Target, a Tim44-like domain-containing protein from Burkholderiaceae: MKNDKRTDSFLTFARTSFLLMQRLWDAGDMEQIRKLVSARLQSRLERDLAARGDRINHTEVKRLDLELIPNSADEIGATVSVRFRGEMREDTDAAIERFEDIWHFLRIDNNEDGWQIDDIEIVI

Starting nanobody: QVQLQESGGGLVQAGGSLRLSCAASGSLDGFNPMGWYRQAPGKEREFVAGIGSRGYANYADSVKGRFTISRDNAKNTVYLQMNSLKPEDTAVYYCAVTFQDFGDRKRPTASNVDYWGQGTQVTVSS

This is the structural model for those sequences.
């Protein structure tokens, strides 16, 4: 299991990405979301946002823990997957609920710092 | 909308195995997680196992290590392999879908389920 500075740096990036995506989703800012996600994920999020309509969402993350998921493709460096666990309130009047996601990041190019979110797998 | 069709239930001796299948049809994209619930006589319907769009699985504590959920996205089908069955596993097993999206994650509880299958009986004799 890798536990080095690259792992810590990636988890910091992943945490930032998670919180930014929540903010952009709440605002319905698809223009900025498109810059962070693959074309495949973009299409899914556009459908979800269209279903929400004009409503402004207010997500409050109460607890957020991250865990890097080991991946046999790590040697090629094409994908990295991160488990996000925690608690959040999905809107102003909603209850605080436990959540678990697996986010799949895809390398944009040979640059180790160039990543896009390729898939968000909601764990139930 | 979505139709869910379970199969594979039956009568089995304790220690035995069964494999449940759930074929989904209708307006279901490949991003939705799918799950299994069960209901024993006189009890509330409870979560058994769920599987995400990319195959990450979660299990109730009572079945961990004995049950395995898997999915075949080409066939739009979810499976529950049940090994080392116990009389306590006797229940009607239901396939279920709860629509999830990035802005509205719902807990795996019966009240949140959007579509149920008809159920399939599993009976484990001692």
């Amino acid at each position: 299991m890798k536990n080095d500075k690259r792992t810590d740096s990636f988890l910091t990036f992943a945490r930032t990405s998670f919180l930014l995506m929540q903010r952009l989703w709440d605002a319905g800012d698809m223009e900025q979301i498109r810059k962070l996600v693959s074309a495949r994920l973009q299409s899914r999020l556009e459908r979800d946002l269209a279903a929400r309509g004009d409503r402004i969402n207010h997500t409050e993350v109460k607890r957020l823990d991250l865990e890097l998921i080991p991946n046999s493709a790590d040697e090629i460096g094409a994908t990295v997957s991160v488990r996000f666990r925690g608690e959040m309130r999905e809107d102003t009047d909603a209850a605080i609920e436990r959540f678990e996601d697996i986010w799949h990041f895809l390398r944009i190019d040979n640059n180790e710092d160039g990543w896009q979110i390729d898939d968000i797998e909601i764990v139930i | 909308q979505v139709q869910l069709q379970e199969s594979g239930g039956g009568l089995v001796q304790a220690g035995g195995s069964l494999r449940l299948s759930c074929a989904a049809s209708g307006s279901l994209d490949g991003f939705n997680p799918m799950g299994w619930y069960r209901q024993a006589p006189g009890k509330e319907r409870e979560f058994v196992a769920g599987i995400g769009s990319r195959g990450y699985a979660n299990y109730a504590d009572s079945v961990k290590g004995r049950f395995t959920i898997s999915r075949d996205n080409a066939k739009n089908t979810v499976y529950l392999q049940m090994n080392s069955l116990k009389p306590e596993d006797t229940a009607v097993y239901y396939c279920a879908v709860t629509f999830q999206d990035f802005g509205d994650r719902k807990r795996p509880t019966a009240s949140n389920v959007d579509y149920w299958g008809q159920g399939t009986q599993v009976t484990v004799s001692s």

Numbering is sequential along each chain, not by an antibody scheme. All structures and effects on binding here are computational predictions, not measurements.

The site spans helices and strands of the target. Its M21, W25 and L45 form a hydrophobic patch for the nanobody's CDR3, while the strand from D118 to I124 meets all three CDRs. The target's acidic D48, E90, E97 and D101 also face CDR3. The starting nanobody is the first lead.

## Trial 1: G50->V

The binder's G50, in CDR2, only grazes target I124. G50->V is likely neutral for binding relative to the current lead. Valine just brushes target V123, and the binder's G55 and Y56 lose backbone hydrogen bonds to target E121. The added bulk seems to offer little, and G50 stays.

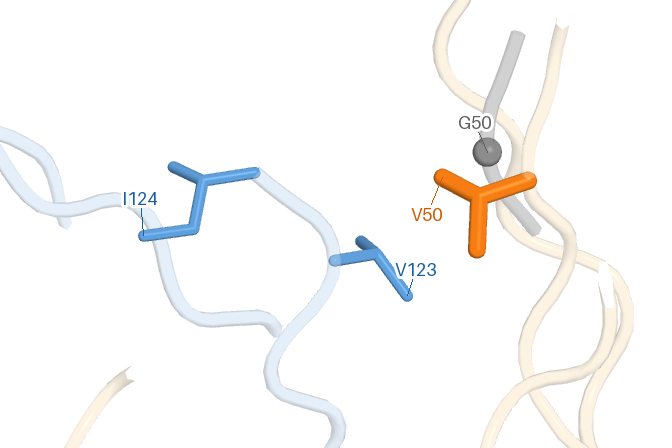
G50->V near target V123 and I124, with the old side chain gray, the new one orange and target residues blue. In every panel, a dashed line is a polar contact in that particular model; only those that persist from model to model count as bonds in the text.

## Trial 2: Y56->A, Q100->Y, D101->H

In CDR2, Y56 lies against target I69, I102 and E121. In CDR3, Q100 touches target I122 and I124, and the binder's D101 sits against target D48. The triple variant is predicted to bind more strongly and becomes the current lead.

A56 keeps a backbone hydrogen bond to target E121, Y100 contacts target R44, I120 and I122, and H101 hydrogen-bonds to target D48. Removing an acid beside another acid may relieve repulsion, but no single replacement can be credited.

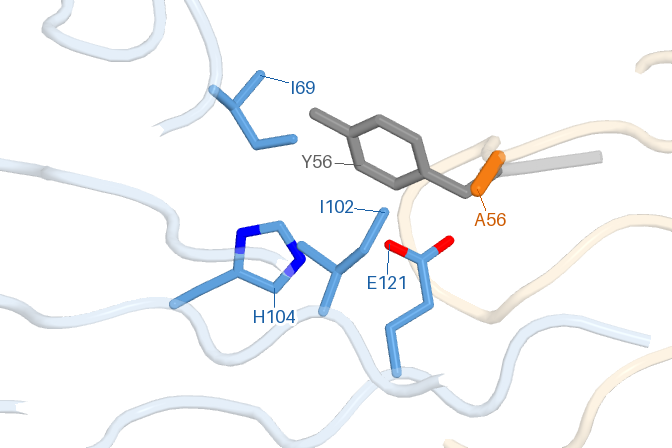
Y56->A with target I69, I102, H104 and E121.

## Trial 3: G52->L

G52, in CDR2, makes only glancing contact with target E121 and I122. In the model, G52->L looks like a much worse binder than the current lead. Leucine presses against target E121 and V123, while the binder's D29 and F31 lose contacts. A side chain here may crowd the strand and displace neighbouring loops. Glycine stays.

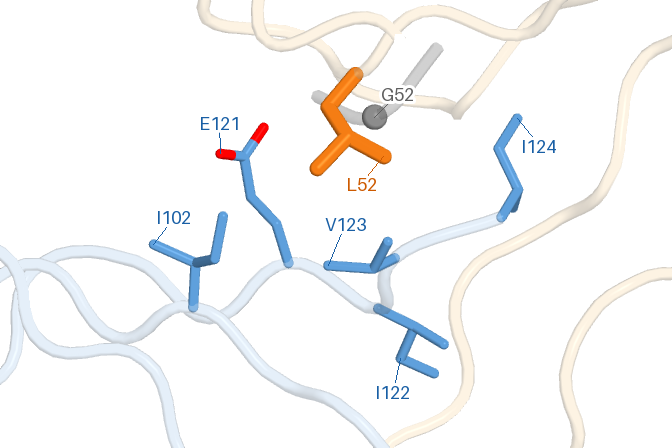
G52->L beside target E121, I122 and V123.

## Trial 4: Y100->Q

The binder's Y100 rests on target R44, I120 and I122, with a backbone hydrogen bond to R44. Restoring glutamine enhances predicted affinity, and this variant becomes the current lead.

Q100 keeps that bond and the I122 contact, and the binder's F102 regains target Q22. The contacts do not clearly explain the gain. It does suggest that trial 2 owed its improvement to A56, H101 or both, which carry forward.

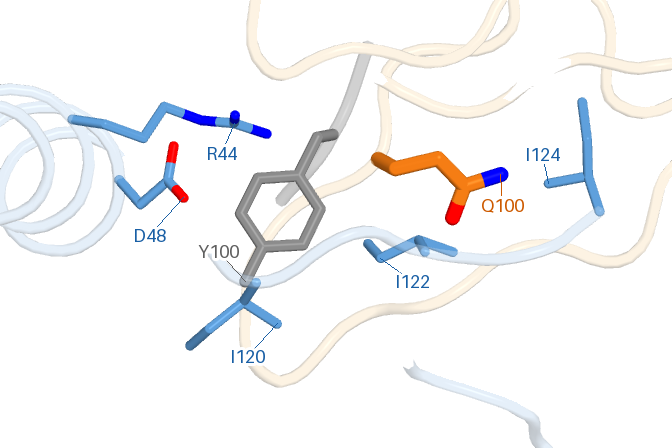
Y100->Q with target R44, I120 and I122.

## Trial 5: R105->H

R105, in CDR3, forms salt bridges with target E90 and D101 and touches target M88 and I122. Following R105->H, the complex shows impaired predicted binding. Histidine still hydrogen-bonds to both acids, but the salt bridges are gone. A shorter, mostly uncharged side chain probably suits this acidic spot less well, and arginine stays.

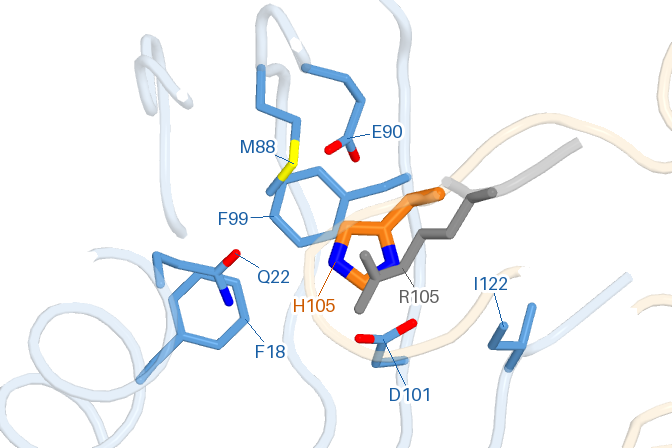
R105->H among target M88, E90, F99 and D101.

## Trial 6: R105->W

The same binder arginine, paired with target E90 and D101, now gives way to a large aromatic residue. R105->W is likely detrimental to binding relative to the current lead. Tryptophan keeps contact only with target E90, and the binder's F102 loses its backbone hydrogen bond to target D48. Bulk apparently cannot substitute for charge, so R105 remains.

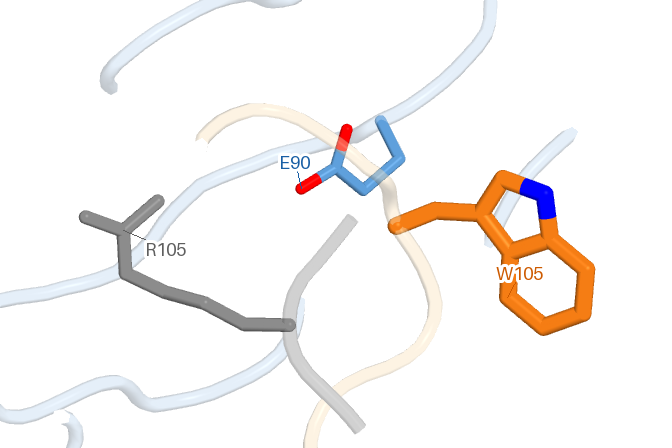
R105->W beside target E90, with the old binder laid onto the new pose.

## Trial 7: F31->Y

F31, in CDR1, nestles against target R40, L41, R44 and D119. The F31->Y variant is predicted to be neither stronger nor weaker than the current lead. Tyrosine retains only target R44, while the binder's framework residue F47 picks up target I124. The changes may offset each other, and F31 stays.

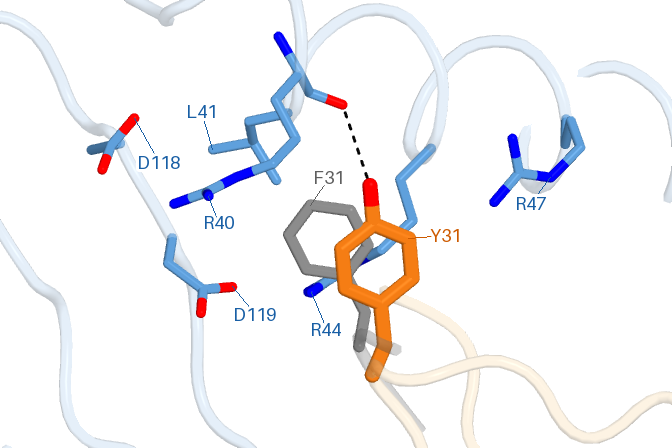
F31->Y with target R40, L41, R44 and D119.

## Trial 8: P33->R

P33, in CDR1, touches target I124. P33->R looks like a better binder in the prediction and becomes the current lead.

Arginine lies against target V123 and makes no salt bridge. Meanwhile the binder's F31 trades target R40 and D119 for the hydrophobic L45, I120 and I122. The benefit may therefore be indirect, with the loss of proline letting CDR1 seat its aromatic ring better.

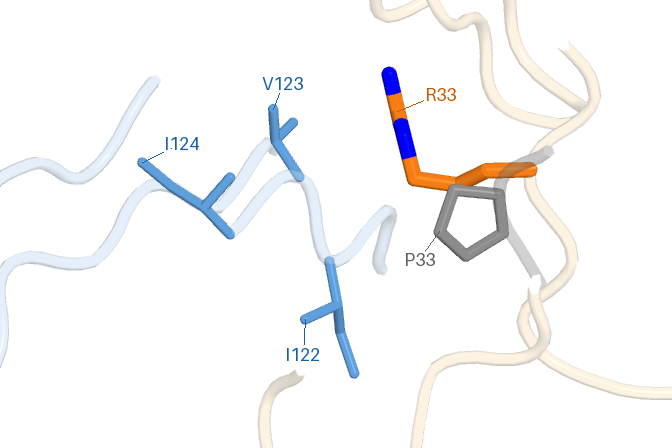
P33->R beside target I122, V123 and I124.

## Trial 9: R105->Y

In the current lead, the binder's R105 bridges target E90 and D101, touches target F99, I122 and I124, and hydrogen-bonds to the I124 backbone. R105->Y sharply reduces predicted affinity and is dropped. Tyrosine touches target M88, E90, D101 and I122, but the arginine's salt bridges and hydrogen bonds disappear. Filling the space without pairing the acids again seems insufficient.

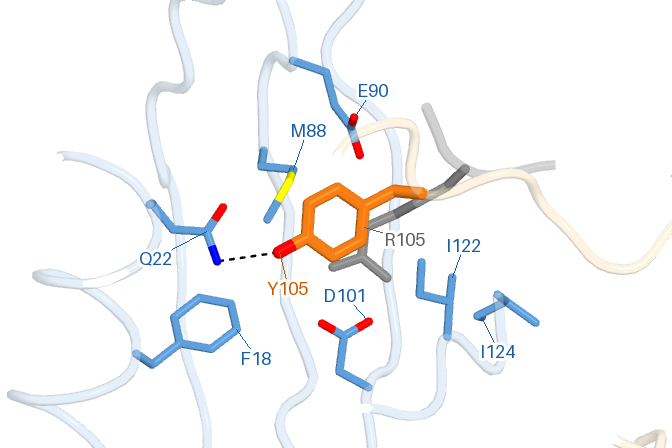
R105->Y among target M88, E90, D101 and I122.

## Trial 10: R105->V

A small branched residue replaces the binder's R105, which links target E90 and D101 to the end of the strand at I124. Following R105->V, the modelled complex shows greatly impaired binding. Valine reaches only target E90, and the binder's D29 and F31 also lose contacts. It has neither the length nor the charge this position appears to need. R105 is kept.

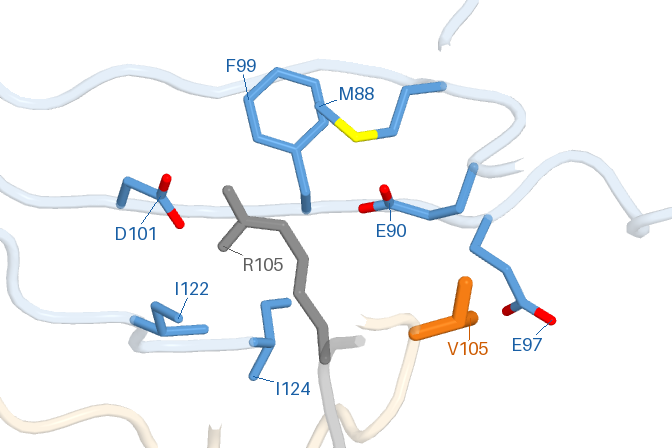
R105->V with target E90, D101, I122 and I124.

## Trial 11: F102->Y

F102, in CDR3, sits against target M21, W25, L45 and I122, with a backbone hydrogen bond to target D48. F102->Y is likely neutral for binding. Tyrosine preserves all of this and adds a hydrogen bond to target Q22, whose value may be offset by the cost of taking the hydroxyl out of water. The current lead keeps F102.

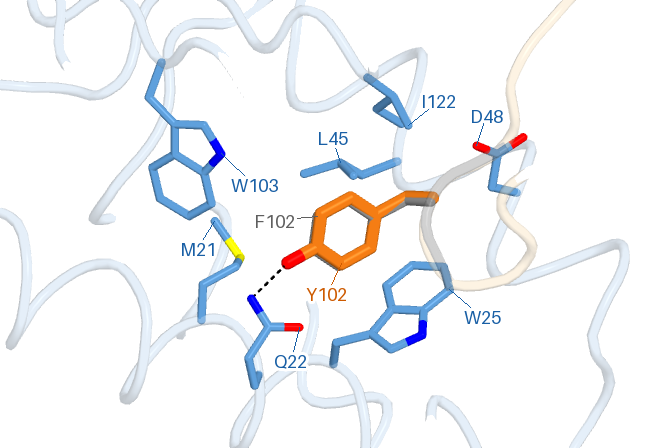
F102->Y among target M21, Q22, W25 and L45.

## Trial 12: Q100->Y, F102->Y, R105->H

Within CDR3, Q100 touches target I122 and hydrogen-bonds to the target's V123 backbone, F102 occupies the hydrophobic patch, and R105 pairs with target E90 and D101. This variant is predicted to be weaker than the current lead and is set aside.

Y100 loses the V123 bond, Y102 stays in the patch, and H105 offers hydrogen bonds in place of salt bridges. Earlier single replacements point toward Y100 and H105, though their shares cannot be separated here.

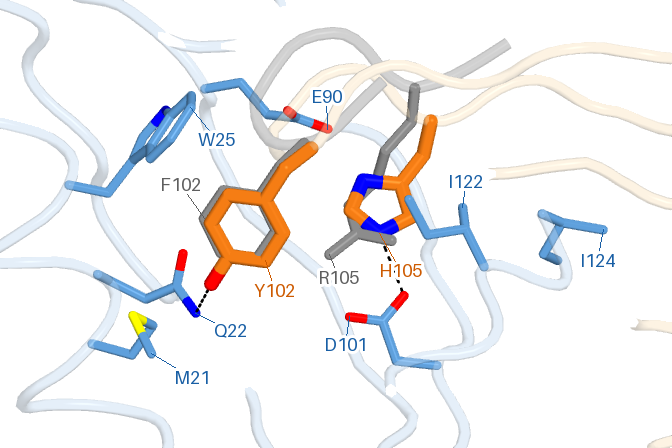
R105->H and F102->Y with target M21, Q22, W25, E90 and D101.

## Trial 13: R54->G, Q100->H, R107->P

R54, in CDR2, forms salt bridges with target D118 and D119 and touches target H104 and E121. In CDR3, Q100 meets target I122 and V123, and R107 pairs with target E97. The modelled variant looks like a far worse binder than the current lead and is dropped.

G54 keeps only a backbone hydrogen bond to target E121, H100 touches target I122, and P107 has no lasting contact. Losing both arginines from an acidic surface is a plausible cause, but none of these replacements is tested alone.

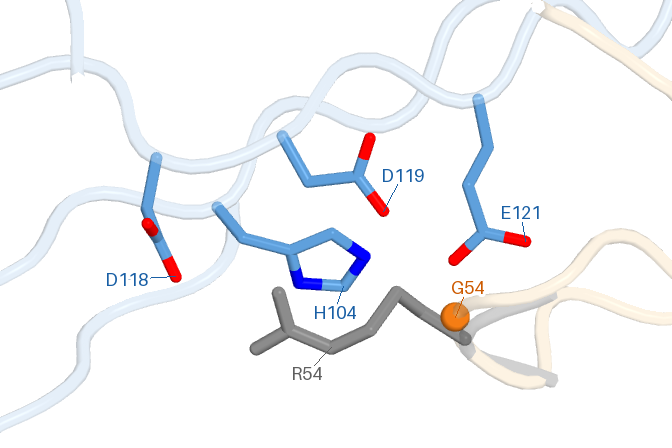
R54->G with target H104, D118, D119 and E121.

## Trial 14: D29->E

D29, in CDR1, forms a salt bridge with target R47. D29->E is neutral with respect to predicted affinity. The longer glutamate hardly reaches that arginine, suggesting the bridge contributes little, although the binder's Q100 also gains a hydrogen bond to the target's I122 backbone. D29 stays.

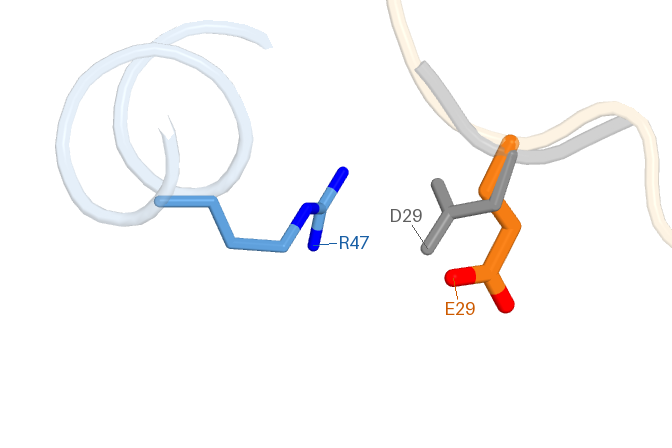
D29->E beside target R47.

## Trial 15: D104->Y

The binder's D104, in CDR3, only skims target E90. Following D104->Y, the complex shows essentially unchanged predicted binding. Tyrosine is just as marginal a partner for E90, so this position probably lies outside the working interface. The current lead stands.

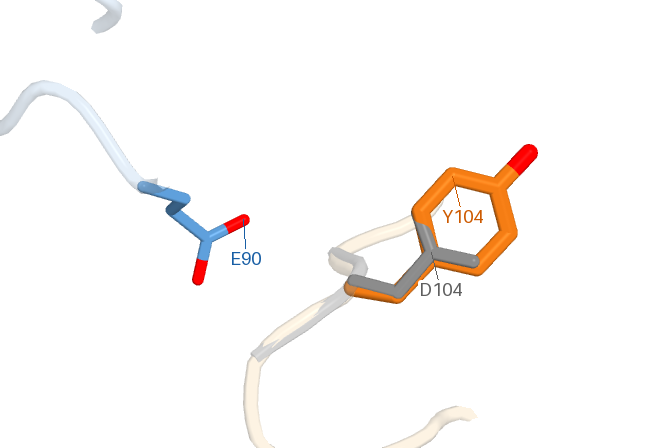
D104->Y near target E90.

## Trial 16: G52->D

The binder's G52 lies at the edge of contact with target E121. G52->D is likely very detrimental to binding and is not kept. The variant cannot be placed reliably on the target, so its contacts are unknown. Repulsion from E121 is possible, but leucine also fared badly, which points to a need for glycine's small size or backbone flexibility.

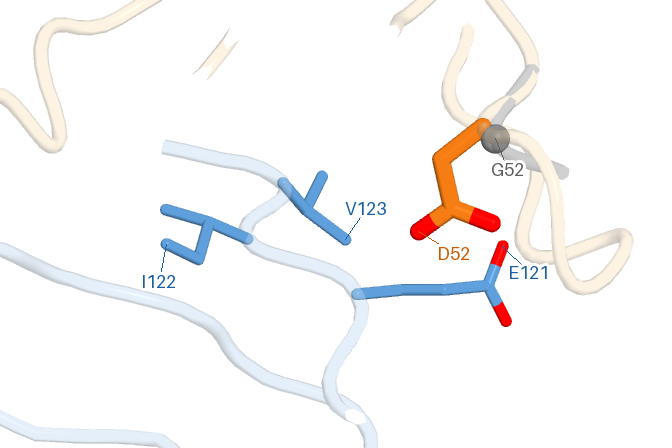
G52->D near target E121, I122 and V123, with the variant laid onto the earlier design's pose.

## Trial 17: G52->N, S53->R, G103->Y

In CDR2, G52 grazes target E121 and S53 makes a backbone hydrogen bond to it. In CDR3, G103 brushes target W25 and E90. This variant is predicted to be much weaker than the current lead and is dropped. No dependable binding arrangement emerges. Losing G52 could be enough, given the single replacements there, so R53 and Y103 cannot be judged individually.

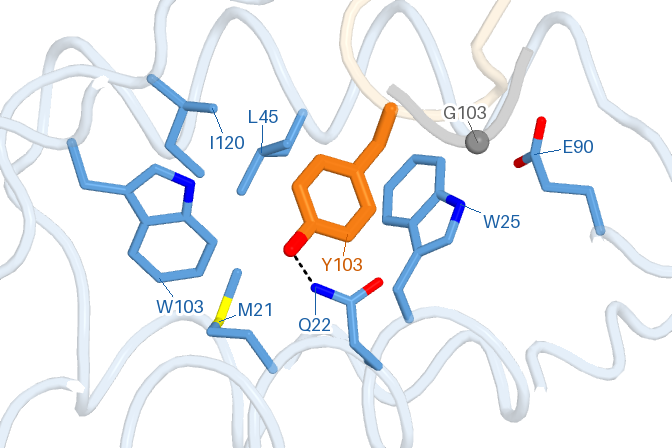
G103->Y with target M21, Q22, W25, L45 and E90.

## The resulting design

The best design is the lead from trial 8, carrying P33->R, Y56->A and D101->H. It is predicted to bind far better than the start, with a confidently modelled interface.

Final nanobody: QVQLQESGGGLVQAGGSLRLSCAASGSLDGFNRMGWYRQAPGKEREFVAGIGSRGAANYADSVKGRFTISRDNAKNTVYLQMNSLKPEDTAVYYCAVTFQHFGDRKRPTASNVDYWGQGTQVTVSS

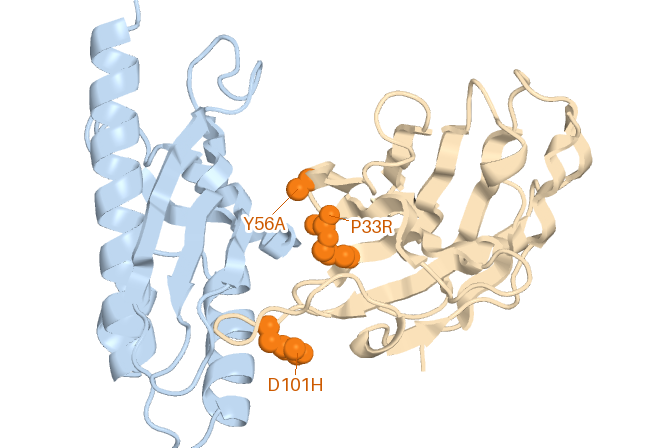
The whole final complex, with the target pale blue, the binder pale orange and side chains that differ from the start as orange spheres.

## What this target wants

The predictions favor a long, positively charged side chain at binder position 105, paired with target E90 and D101. Histidine, tryptophan, tyrosine and valine all do worse than arginine. Binder R54 and R107 meet further target acids, D118, D119 and E97, and look worth keeping, though they were only changed together.

The models also place aromatic rings against the target's hydrophobic surface. Phenylalanine or tyrosine at binder position 102 suits target M21, W25 and L45, while binder F31 settles against target L41, L45, I120 and I122 once arginine replaces proline at 33. Glutamine is preferred to tyrosine at binder position 100. The binder's A56 and H101 are favored as a pair, with the histidine hydrogen-bonding to target D48.

CDR2 lies close along the target strand, making backbone hydrogen bonds to E121, and the predictions favor glycine at binder position 52. The replacements tried at binder positions 29, 50 and 104 make little difference. The clearest changes to avoid are adding a side chain at 52 and removing the arginine at 105.